The target is the type III pantothenate kinase from Bacillaceae, and the binder is a nanobody; residues are numbered sequentially along each chain shown. Structures and outcomes alike are computed, not measured: the effect of each mutation is inferred from how confidently a structure prediction model places the two proteins against each other.

Target sequence: MLLAMDIGNTTISTGLYRDQKRVFEWVIQTDYDKTVDEYGVLLGQLFMMNGQLIDEVTDVMVSSVVPPLDDPIRRMFIRYFKVDPVFVGPGVKTGLNILADNPREVGSDRISNAVGALAVYEAPFIIVDFGTATTFCYVNESRQYAGGVIAPGMGIAMEALYDKASKLPKIDLAGTETVIGRNTTEAMRSGYLYGYVGQVEGIVGRINHEIGTSATVIATGEHAELLADYSRVIDHVHPHLTLDGLHVLHSKQQQ

Starting nanobody, the first reference: QVQLQESGGGLVQAGGSLRVSCAASGRTSIIIAMAWFRQAPGKEREFLAAMTRQGLTGYGDSVRGRFTISRDYAKNSVDLQLDGLRPEDTAVYYCAAMVLDPEDEGRFFVQYWGQGTQVTVSS

Predicted starting complex, target first:
Amino acid sequence: MLLAMDIGNTTISTGLYRDQKRVFEWVIQTDYDKTVDEYGVLLGQLFMMNGQLIDEVTDVMVSSVVPPLDDPIRRMFIRYFKVDPVFVGPGVKTGLNILADNPREVGSDRISNAVGALAVYEAPFIIVDFGTATTFCYVNESRQYAGGVIAPGMGIAMEALYDKASKLPKIDLAGTETVIGRNTTEAMRSGYLYGYVGQVEGIVGRINHEIGTSATVIATGEHAELLADYSRVIDHVHPHLTLDGLHVLHSKQQQ
Amino acid sequence: QVQLQESGGGLVQAGGSLRVSCAASGRTSIIIAMAWFRQAPGKEREFLAAMTRQGLTGYGDSVRGRFTISRDYAKNSVDLQLDGLRPEDTAVYYCAAMVLDPEDEGRFFVQYWGQGTQVTVSS
Repeated sequence: MLLAMDIGNTTISTGLYRDQKRVFEWVIQTDYDKTVDEYGVLLGQLFMMNGQLIDEVTDVMVSSVVPPLDDPIRRMFIRYFKVDPVFVGPGVKTGLNILADNPREVGSDRISNAVGALAVYEAPFIIVDFGTATTFCYVNESRQYAGGVIAPGMGIAMEALYDKASKLPKIDLAGTETVIGRNTTEAMRSGYLYGYVGQVEGIVGRINHEIGTSATVIATGEHAELLADYSRVIDHVHPHLTLDGLHVLHSKQQQ
Repeated sequence: QVQLQESGGGLVQAGGSLRVSCAASGRTSIIIAMAWFRQAPGKEREFLAAMTRQGLTGYGDSVRGRFTISRDYAKNSVDLQLDGLRPEDTAVYYCAAMVLDPEDEGRFFVQYWGQGTQVTVSS
């Protein structure tokens, strides 16, 4: 069984893969202060609660954009799972041609997304990932990672507004029927919903203009389904794309 | 070392109920979670329910709403109440414990298993 782990700045996502299929997934909050043993106990309990056996994990693939957690997490897997995890990075075969000026600057999460999408969808495509940042990754007709866009994520933006505006309530992203709100809560919901949809449509539109064609748009991450319901440009919602990408990367290492 | 002993299995008619118990002995302070599994002849082991040291519970989909995991502090046991039993529930029922041993080098998880208790549901 493969364990795939995506260590993000806000959350850590984990998926278990058996017979080429994701059988379990869970998300925990990223905690920079948690010890090797605290992570070990947490994962051990999550396995037991879902009826999964630690001894059945034979391989671990990790995407990390949080360097301070790399060593603690590696040590945790070695100590408690008896598996030395493979971290996506230099020396890992991706099969992905990266056209960026410095390919090493492309985060392992974006590499994993591109590899996962290439296994399912026909290029060219744009991957929109609603994470800590909102990222747009363009894969061209030659199946090359050709660049992208990075914008502030929805969670960061909504938290910053709440923290900086003493009179505004904290609200969640939700659907609405009208654009012009008649009270503060309605105005905020409208601004979040149509603002983030508009950002996606505007950026996708500019990418399509620059490339001279329309790329398939694949959305992943938090609220992707809600935004897709209000978007004219999102063609597919692919939950857990980063984890599926790690599964594909693992398969490539076995070849 | 941790030792697990299942009890409470037996023969019961369809629609009936049964309570199986798992008593833990030895170094029980290192147990962080306990679970119940079952295995019918020729089938893979199936997860039924688990309880953490803190009292959080999880259930397998096939038994949700029919089986209830609980702790009996007087017996120092983790019990599984089997309600609405069907002939397809016939299996050997196993207790498992997840332990974290702080005194062993490496502080690793070890899963201990009981010998199992037979549950037979007649039609």

## G58E, G106E and F109P

Three mutations are combined. Gly58, in the second complementarity-determining region (CDR2), has only marginal contact with the target's Met49, and Gly106, in CDR3, has no lasting contact. Phe109, also in CDR3, lies against the target's Gly40, Val41, Gly44, Ile54 and Tyr80. Flagging G58E, G106E and F109P together: the variant is probably much looser than the reference, which stays as it is. The model finds no dependable placement, so there are no new contacts to read. Losing the large apolar surface of Phe109 may contribute, but the three mutations cannot be separated.

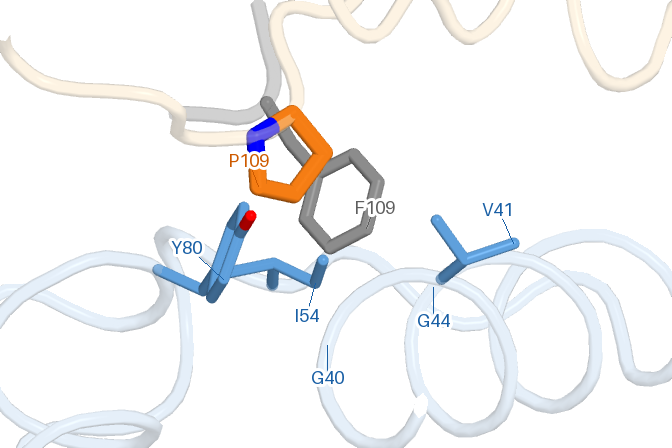
Close-up of F109P, with the old side chain in gray, the new one in orange and the target's Gly40, Val41, Gly44, Ile54 and Tyr80 in blue. In every panel, a dashed line is a polar contact in that particular model; the description keeps to bonds found in a majority of the models.

## I32R

Ile32 sits in CDR1, at the edge of the interface, where it makes slight contact with the target's Gln45. The mutation replaces an apolar side chain with a long, positively charged one. The I32R variant is predicted to be a weaker binder than the reference, which is kept. Arg32 has no reliably modelled position. A plausible reason is that the new charge finds no acidic partner in Gln45, the one target residue Ile32 touches.

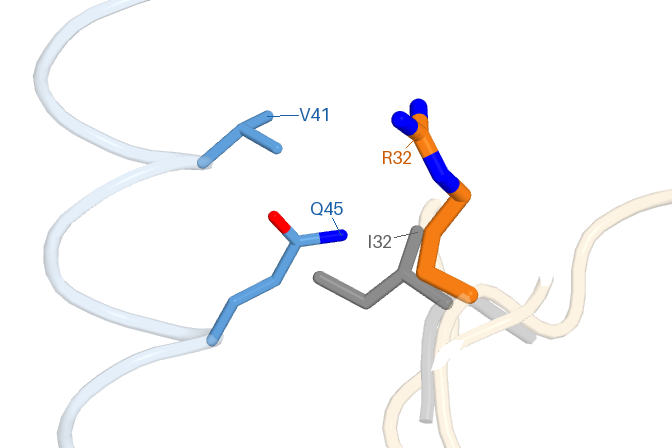
Close-up of I32R beside the target's Val41 and Gln45.

## F108Y

Phe108, in CDR3, contacts the target's Tyr80 and Lys82. Tyrosine keeps the aromatic ring and adds a hydroxyl group. The result for the F108Y variant is simply put: it is predicted to bind the target about as well as the reference, which is unchanged. Tyr108 still rests against Tyr80 but no longer meets Lys82. The retained aromatic contact probably explains why so little changes.

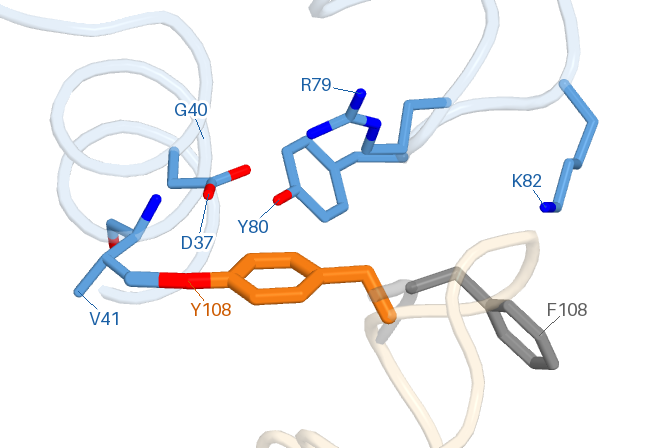
Close-up of F108Y, with the target's Asp37, Gly40, Val41, Arg79, Tyr80 and Lys82.

## F109L

This variant returns to position 109 with a single mutation. In the reference, Phe109 touches the target's Gly40, Val41, Gly44, Ile54 and Tyr80; leucine is also apolar, but smaller and not aromatic. Grafting F109L onto the reference is predicted to improve its grip on the target, and the variant becomes the new reference. Leu109 keeps Gly40, Ile54 and Tyr80 and gives up Val41 and Gly44. A shorter contact list does not by itself explain a gain; perhaps the smaller side chain is simply easier to accommodate.

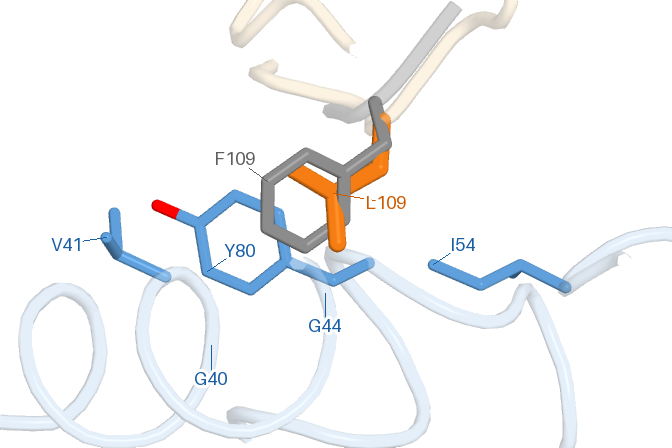
Close-up of F109L against the target's Gly40, Val41, Gly44, Ile54 and Tyr80.

## L56S and Q111Y

Leu56, in CDR2, lies against the target's Met49. Gln111, near the end of CDR3, lies against Met48. Here L56S and Q111Y are examined together. Binding to the target is predicted to be enhanced by the pair, which is carried forward into the reference. Ser56 still meets Met49. Tyr111 reaches Met48, Leu53 and Ile54, and its side chain hydrogen-bonds to the backbone of Ile54. Elsewhere, the binder's Met98 loses Ile54 and its Leu100 loses Tyr80. Tyrosine's combination of an aromatic ring and a polar hydroxyl suits these new contacts, although the gain cannot be assigned to either mutation alone.

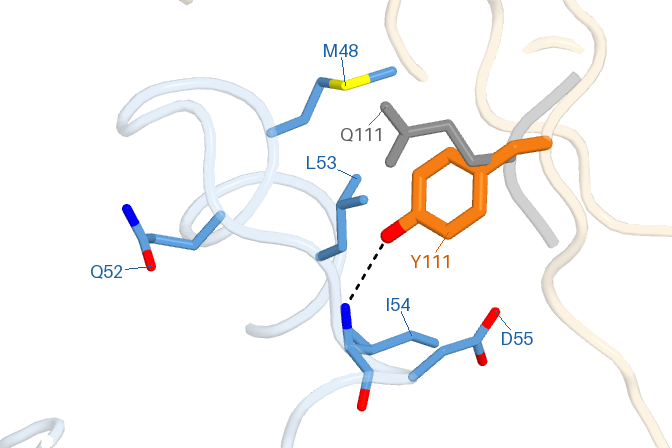
Close-up of Q111Y, with the target's Met48, Gln52, Leu53, Ile54 and Asp55.

## A50F

Ala50, in CDR2, is a small residue resting against the target's Met48. The mutation puts a bulky aromatic ring in its place. Flagging A50F: the variant is probably far looser than the reference, which remains in place. No trustworthy arrangement of the complex emerges, so the fate of the Met48 contact is unknown. Size is the likely problem, since phenylalanine is as apolar as alanine but much larger.

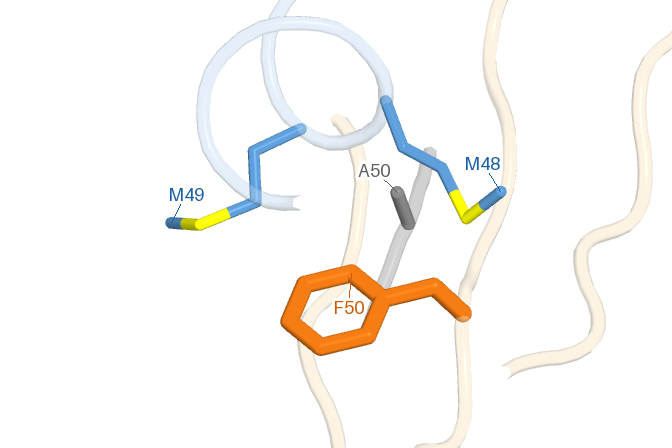
Close-up of A50F near the target's Met48 and Met49.

## M98L

Met98, in CDR3, contacts the target's Gly44 and Met48. Leucine is similarly apolar but branched and less flexible. The M98L variant is predicted to be a stronger binder than the reference, and it takes over that role. Leu98 itself keeps only Gly44. Elsewhere, the binder's Leu100 regains Tyr80 and its Trp113 meets Leu53. The benefit may therefore lie in these neighbouring contacts rather than in those of residue 98.

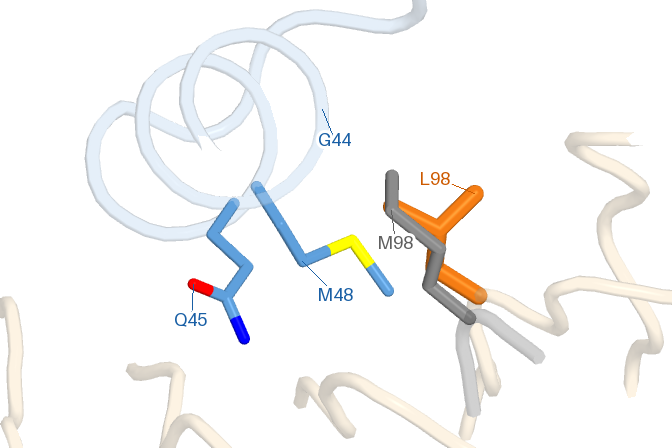
Close-up of M98L with the target's Gly44, Gln45 and Met48.

## I32F, L98F and L100Q

In the current reference, Ile32 touches the target's Val41 and Gln45, and its backbone hydrogen-bonds to Gln45. Leu98 lies against Gly44, and Leu100 against Tyr80. Two of these aliphatic residues become aromatic and the third becomes polar. The result for this triple variant is plain: it is predicted to bind the target far worse, and the reference stands. None of the three new side chains is placed reliably. The added bulk and the polar glutamine may both be poorly suited to these apolar contacts, but their shares cannot be told apart.

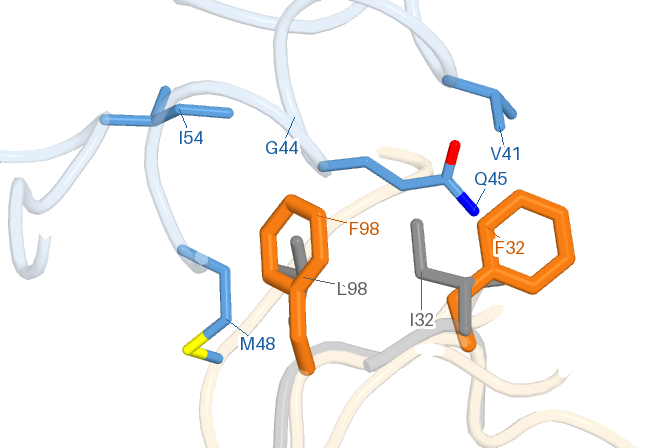
Close-up of I32F and L98F, with the target's Val41, Gly44, Gln45, Met48 and Ile54.

## I32L, S56E and Y111D

Ile32 holds the target's Val41 and Gln45, Ser56 lies against Met49, and Tyr111 contacts Met48, Leu53 and Ile54 while hydrogen-bonding to the backbone of Ile54. Grafting I32L, S56E and Y111D onto the reference is predicted to loosen its grip on the target, so none is kept. Leu32 retains Val41 and the backbone hydrogen bond to Gln45, while the binder's Glu56 has only a faint contact with Met49. Asp111 loses tyrosine's contacts and lies near the target's Asp55. Repulsion between these two negative charges is a likely contributor, though not an isolated one.

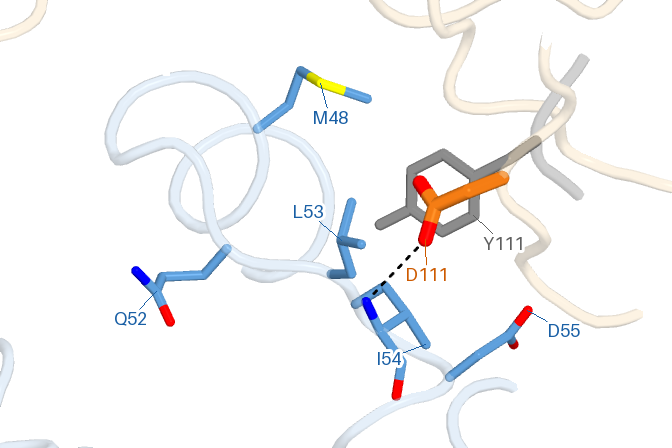
Close-up of Y111D, with the target's Met48, Gln52, Leu53, Ile54 and Asp55.

## A50F, R107V and F108K

Ala50 lies against the target's Met48. In CDR3, Arg107 now has no lasting contact, and Phe108 only grazes Arg79 and Tyr80. Here A50F, R107V and F108K are examined together. Binding to the target is predicted to be strongly diminished by them, and the reference is unchanged. No reliable pose results. The bulk of Phe50 may be enough to account for this, since A50F alone has a similarly large predicted cost in an earlier reference; the effects of the other two mutations stay hidden.

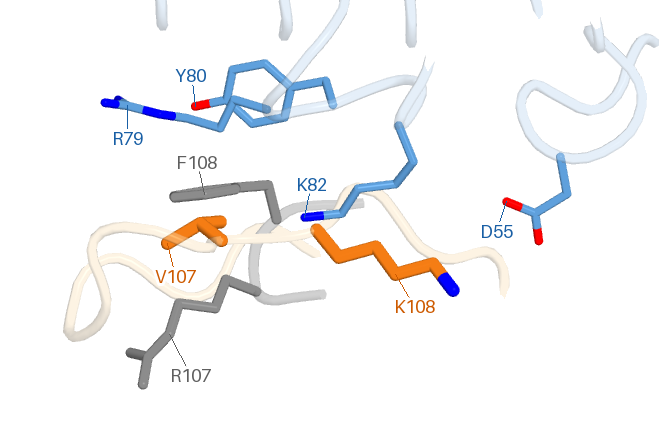
Close-up of R107V and F108K, with the target's Asp55, Arg79, Tyr80 and Lys82.

## I32V, Q54N and G106Y

Ile32 contacts the target's Val41 and Gln45, with a backbone hydrogen bond to Gln45. Gln54, in CDR2, also hydrogen-bonds to Gln45, and Gly106 makes a marginal contact with Arg79. Flagging I32V, Q54N and G106Y: the variant is probably looser than the reference, which is retained. Val32 preserves every contact of Ile32, whereas Asn54 and Tyr106 have no steady partner. Asparagine is one carbon shorter than glutamine, so the lost hydrogen bond to Gln45 is a reasonable suspect, but not a proven one.

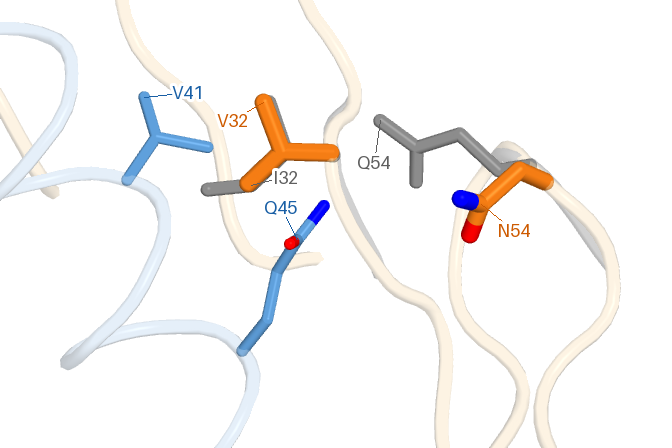
Close-up of I32V and Q54N around the target's Val41 and Gln45.

## I32L

The mutation at CDR1 position 32 now stands alone. Ile32 touches the target's Val41 and Gln45 and hydrogen-bonds to Gln45 through its backbone. The I32L variant is predicted to be no different from the reference in binding, and the reference keeps its isoleucine. Leu32 reproduces all of these contacts. The two side chains are equally apolar and equal in size, which fits the neutral result.

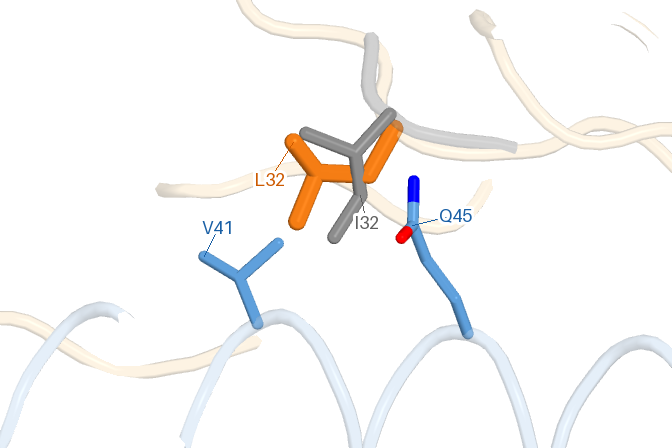
Close-up of I32L beside the target's Val41 and Gln45.

## L98N

Leu98, in CDR3, lies against the target's Gly44. Asparagine replaces its apolar side chain with a polar one. The result for the L98N variant is clear enough: it is predicted to bind the target worse, and Leu98 stays in the reference. Asn98 hydrogen-bonds to the backbone of Gly44 and also meets Met48, but the binder's Tyr111 loses Ile54. The new hydrogen bond apparently does not repay the loss of apolar character.

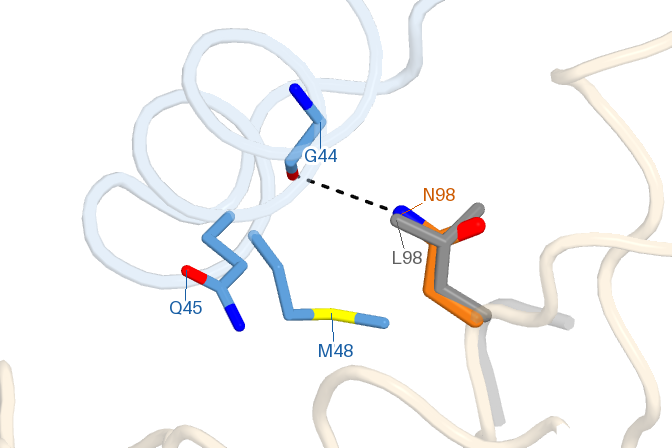
Close-up of L98N with the target's Gly44, Gln45 and Met48.

## A50V, L98M and L109F

Ala50 lies against the target's Met48, Leu98 against Gly44, and Leu109 against Ile54 and Tyr80. The last two mutations restore residues of the starting nanobody. Grafting A50V, L98M and L109F onto the reference is predicted to loosen its grip on the target severely, and all three are dropped. Val50 touches Met48 and Met49, Met98 touches Met48, and Phe109 gains Gly40 and Gly44. However, Ile32 loses Val41 and Gln45, including its hydrogen bond, and the binder's Glu44 comes near the target's Asp19, a pairing of like charges. The local gains do not offset whatever shifts elsewhere, and no single mutation can be blamed.

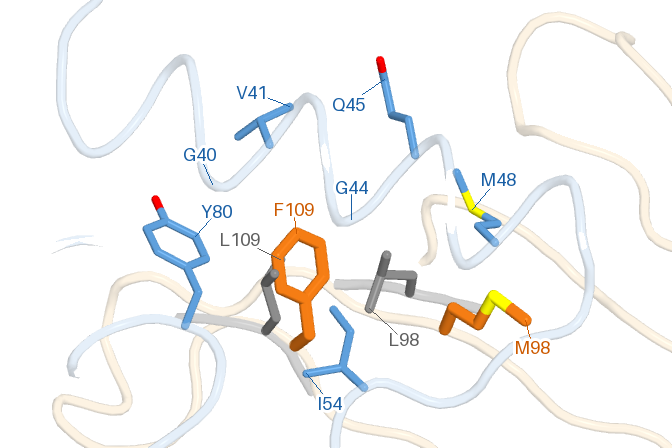
Close-up of L98M and L109F, with the target's Gly40, Val41, Gly44, Gln45, Met48, Ile54 and Tyr80.

## T52I

Thr52, in CDR2, contacts the target's Gln45 and Met49. Isoleucine is larger and lacks the hydroxyl group. Here T52I is examined. Binding to the target is predicted to be unaffected by it, and the reference keeps Thr52. Ile52 meets the same two target residues, although the binder's Ala50 loses Met48. The unchanged contacts at position 52 suggest that the hydroxyl matters little.

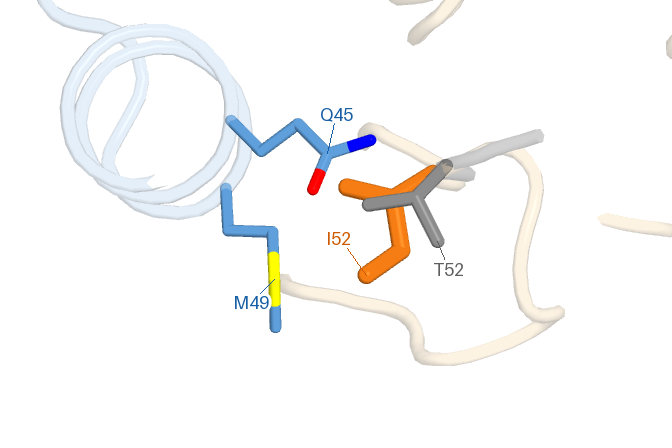
Close-up of T52I with the target's Gln45 and Met49.

## S56E, R107P and F108N

Ser56 lies against the target's Met49, Arg107 has no steady contact, and Phe108 only grazes Arg79 and Tyr80. Flagging S56E, R107P and F108N: the variant is probably tighter than the reference, and all three mutations are adopted. The binder's Glu56 maintains the Met49 contact, Pro107 lightly meets Asp37, Arg79 and Tyr80, and Asn108 hydrogen-bonds to Lys82. Leu100 gains Val41, while Ala50 loses Met48. The polar Asn108 suits the charged Lys82, which may help, but the credit remains shared.

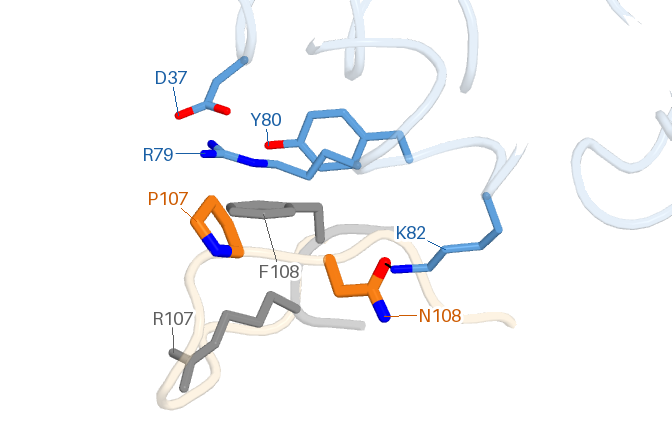
Close-up of R107P and F108N, with the old binder laid onto the new pose and the target's Asp37, Arg79, Tyr80 and Lys82 shown.

## The final design and what the target favors

This last variant is the best overall, and it is predicted to bind far better than the starting nanobody.

Final nanobody: QVQLQESGGGLVQAGGSLRVSCAASGRTSIIIAMAWFRQAPGKEREFLAAMTRQGETGYGDSVRGRFTISRDYAKNSVDLQLDGLRPEDTAVYYCAALVLDPEDEGPNLVYYWGQGTQVTVSS

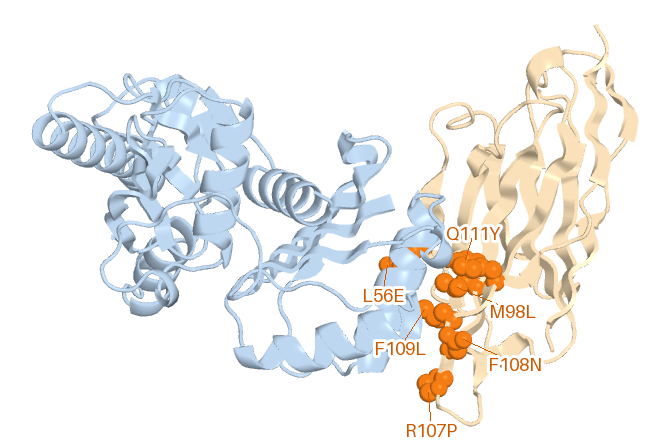
The whole final complex, with the target in pale blue, the binder in pale orange and the side chains that differ from the start as orange spheres.

The predictions favor an apolar core fitted to the target's Met48, Met49, Ile54 and Tyr80. In CDR3, leucine is preferred at position 98 over methionine or asparagine, and at position 109 over phenylalanine, each in a direct comparison. Position 50 is best kept small: phenylalanine alone is very costly, and valine appears only in a failing combination. Position 32 accepts isoleucine or leucine equally but not arginine.

Polar groups help most where they have a partner. Gln54 hydrogen-bonds to the target's Gln45, and the shorter asparagine loses that bond in a weaker combination. Tyr111 joins aromatic contact to a hydrogen bond with the backbone of Ile54; it arrives in an improved pair, while aspartate, close to the target's Asp55, appears in a weaker set. Asn108 reaches Lys82 in the final design, though its separate value is untested.

Other positions are more forgiving. Threonine and isoleucine are equivalent at 52, and leucine, serine and glutamate at 56 can all touch Met49. The framework contributes too: Phe37, Phe47 and Trp113 supply apolar contacts around Met49 to Leu53, and Arg45 forms a salt bridge with the target's Glu56. What the predictions advise against is bulk at position 50, polar or charged replacements in the apolar core, and negative charge beside Asp55.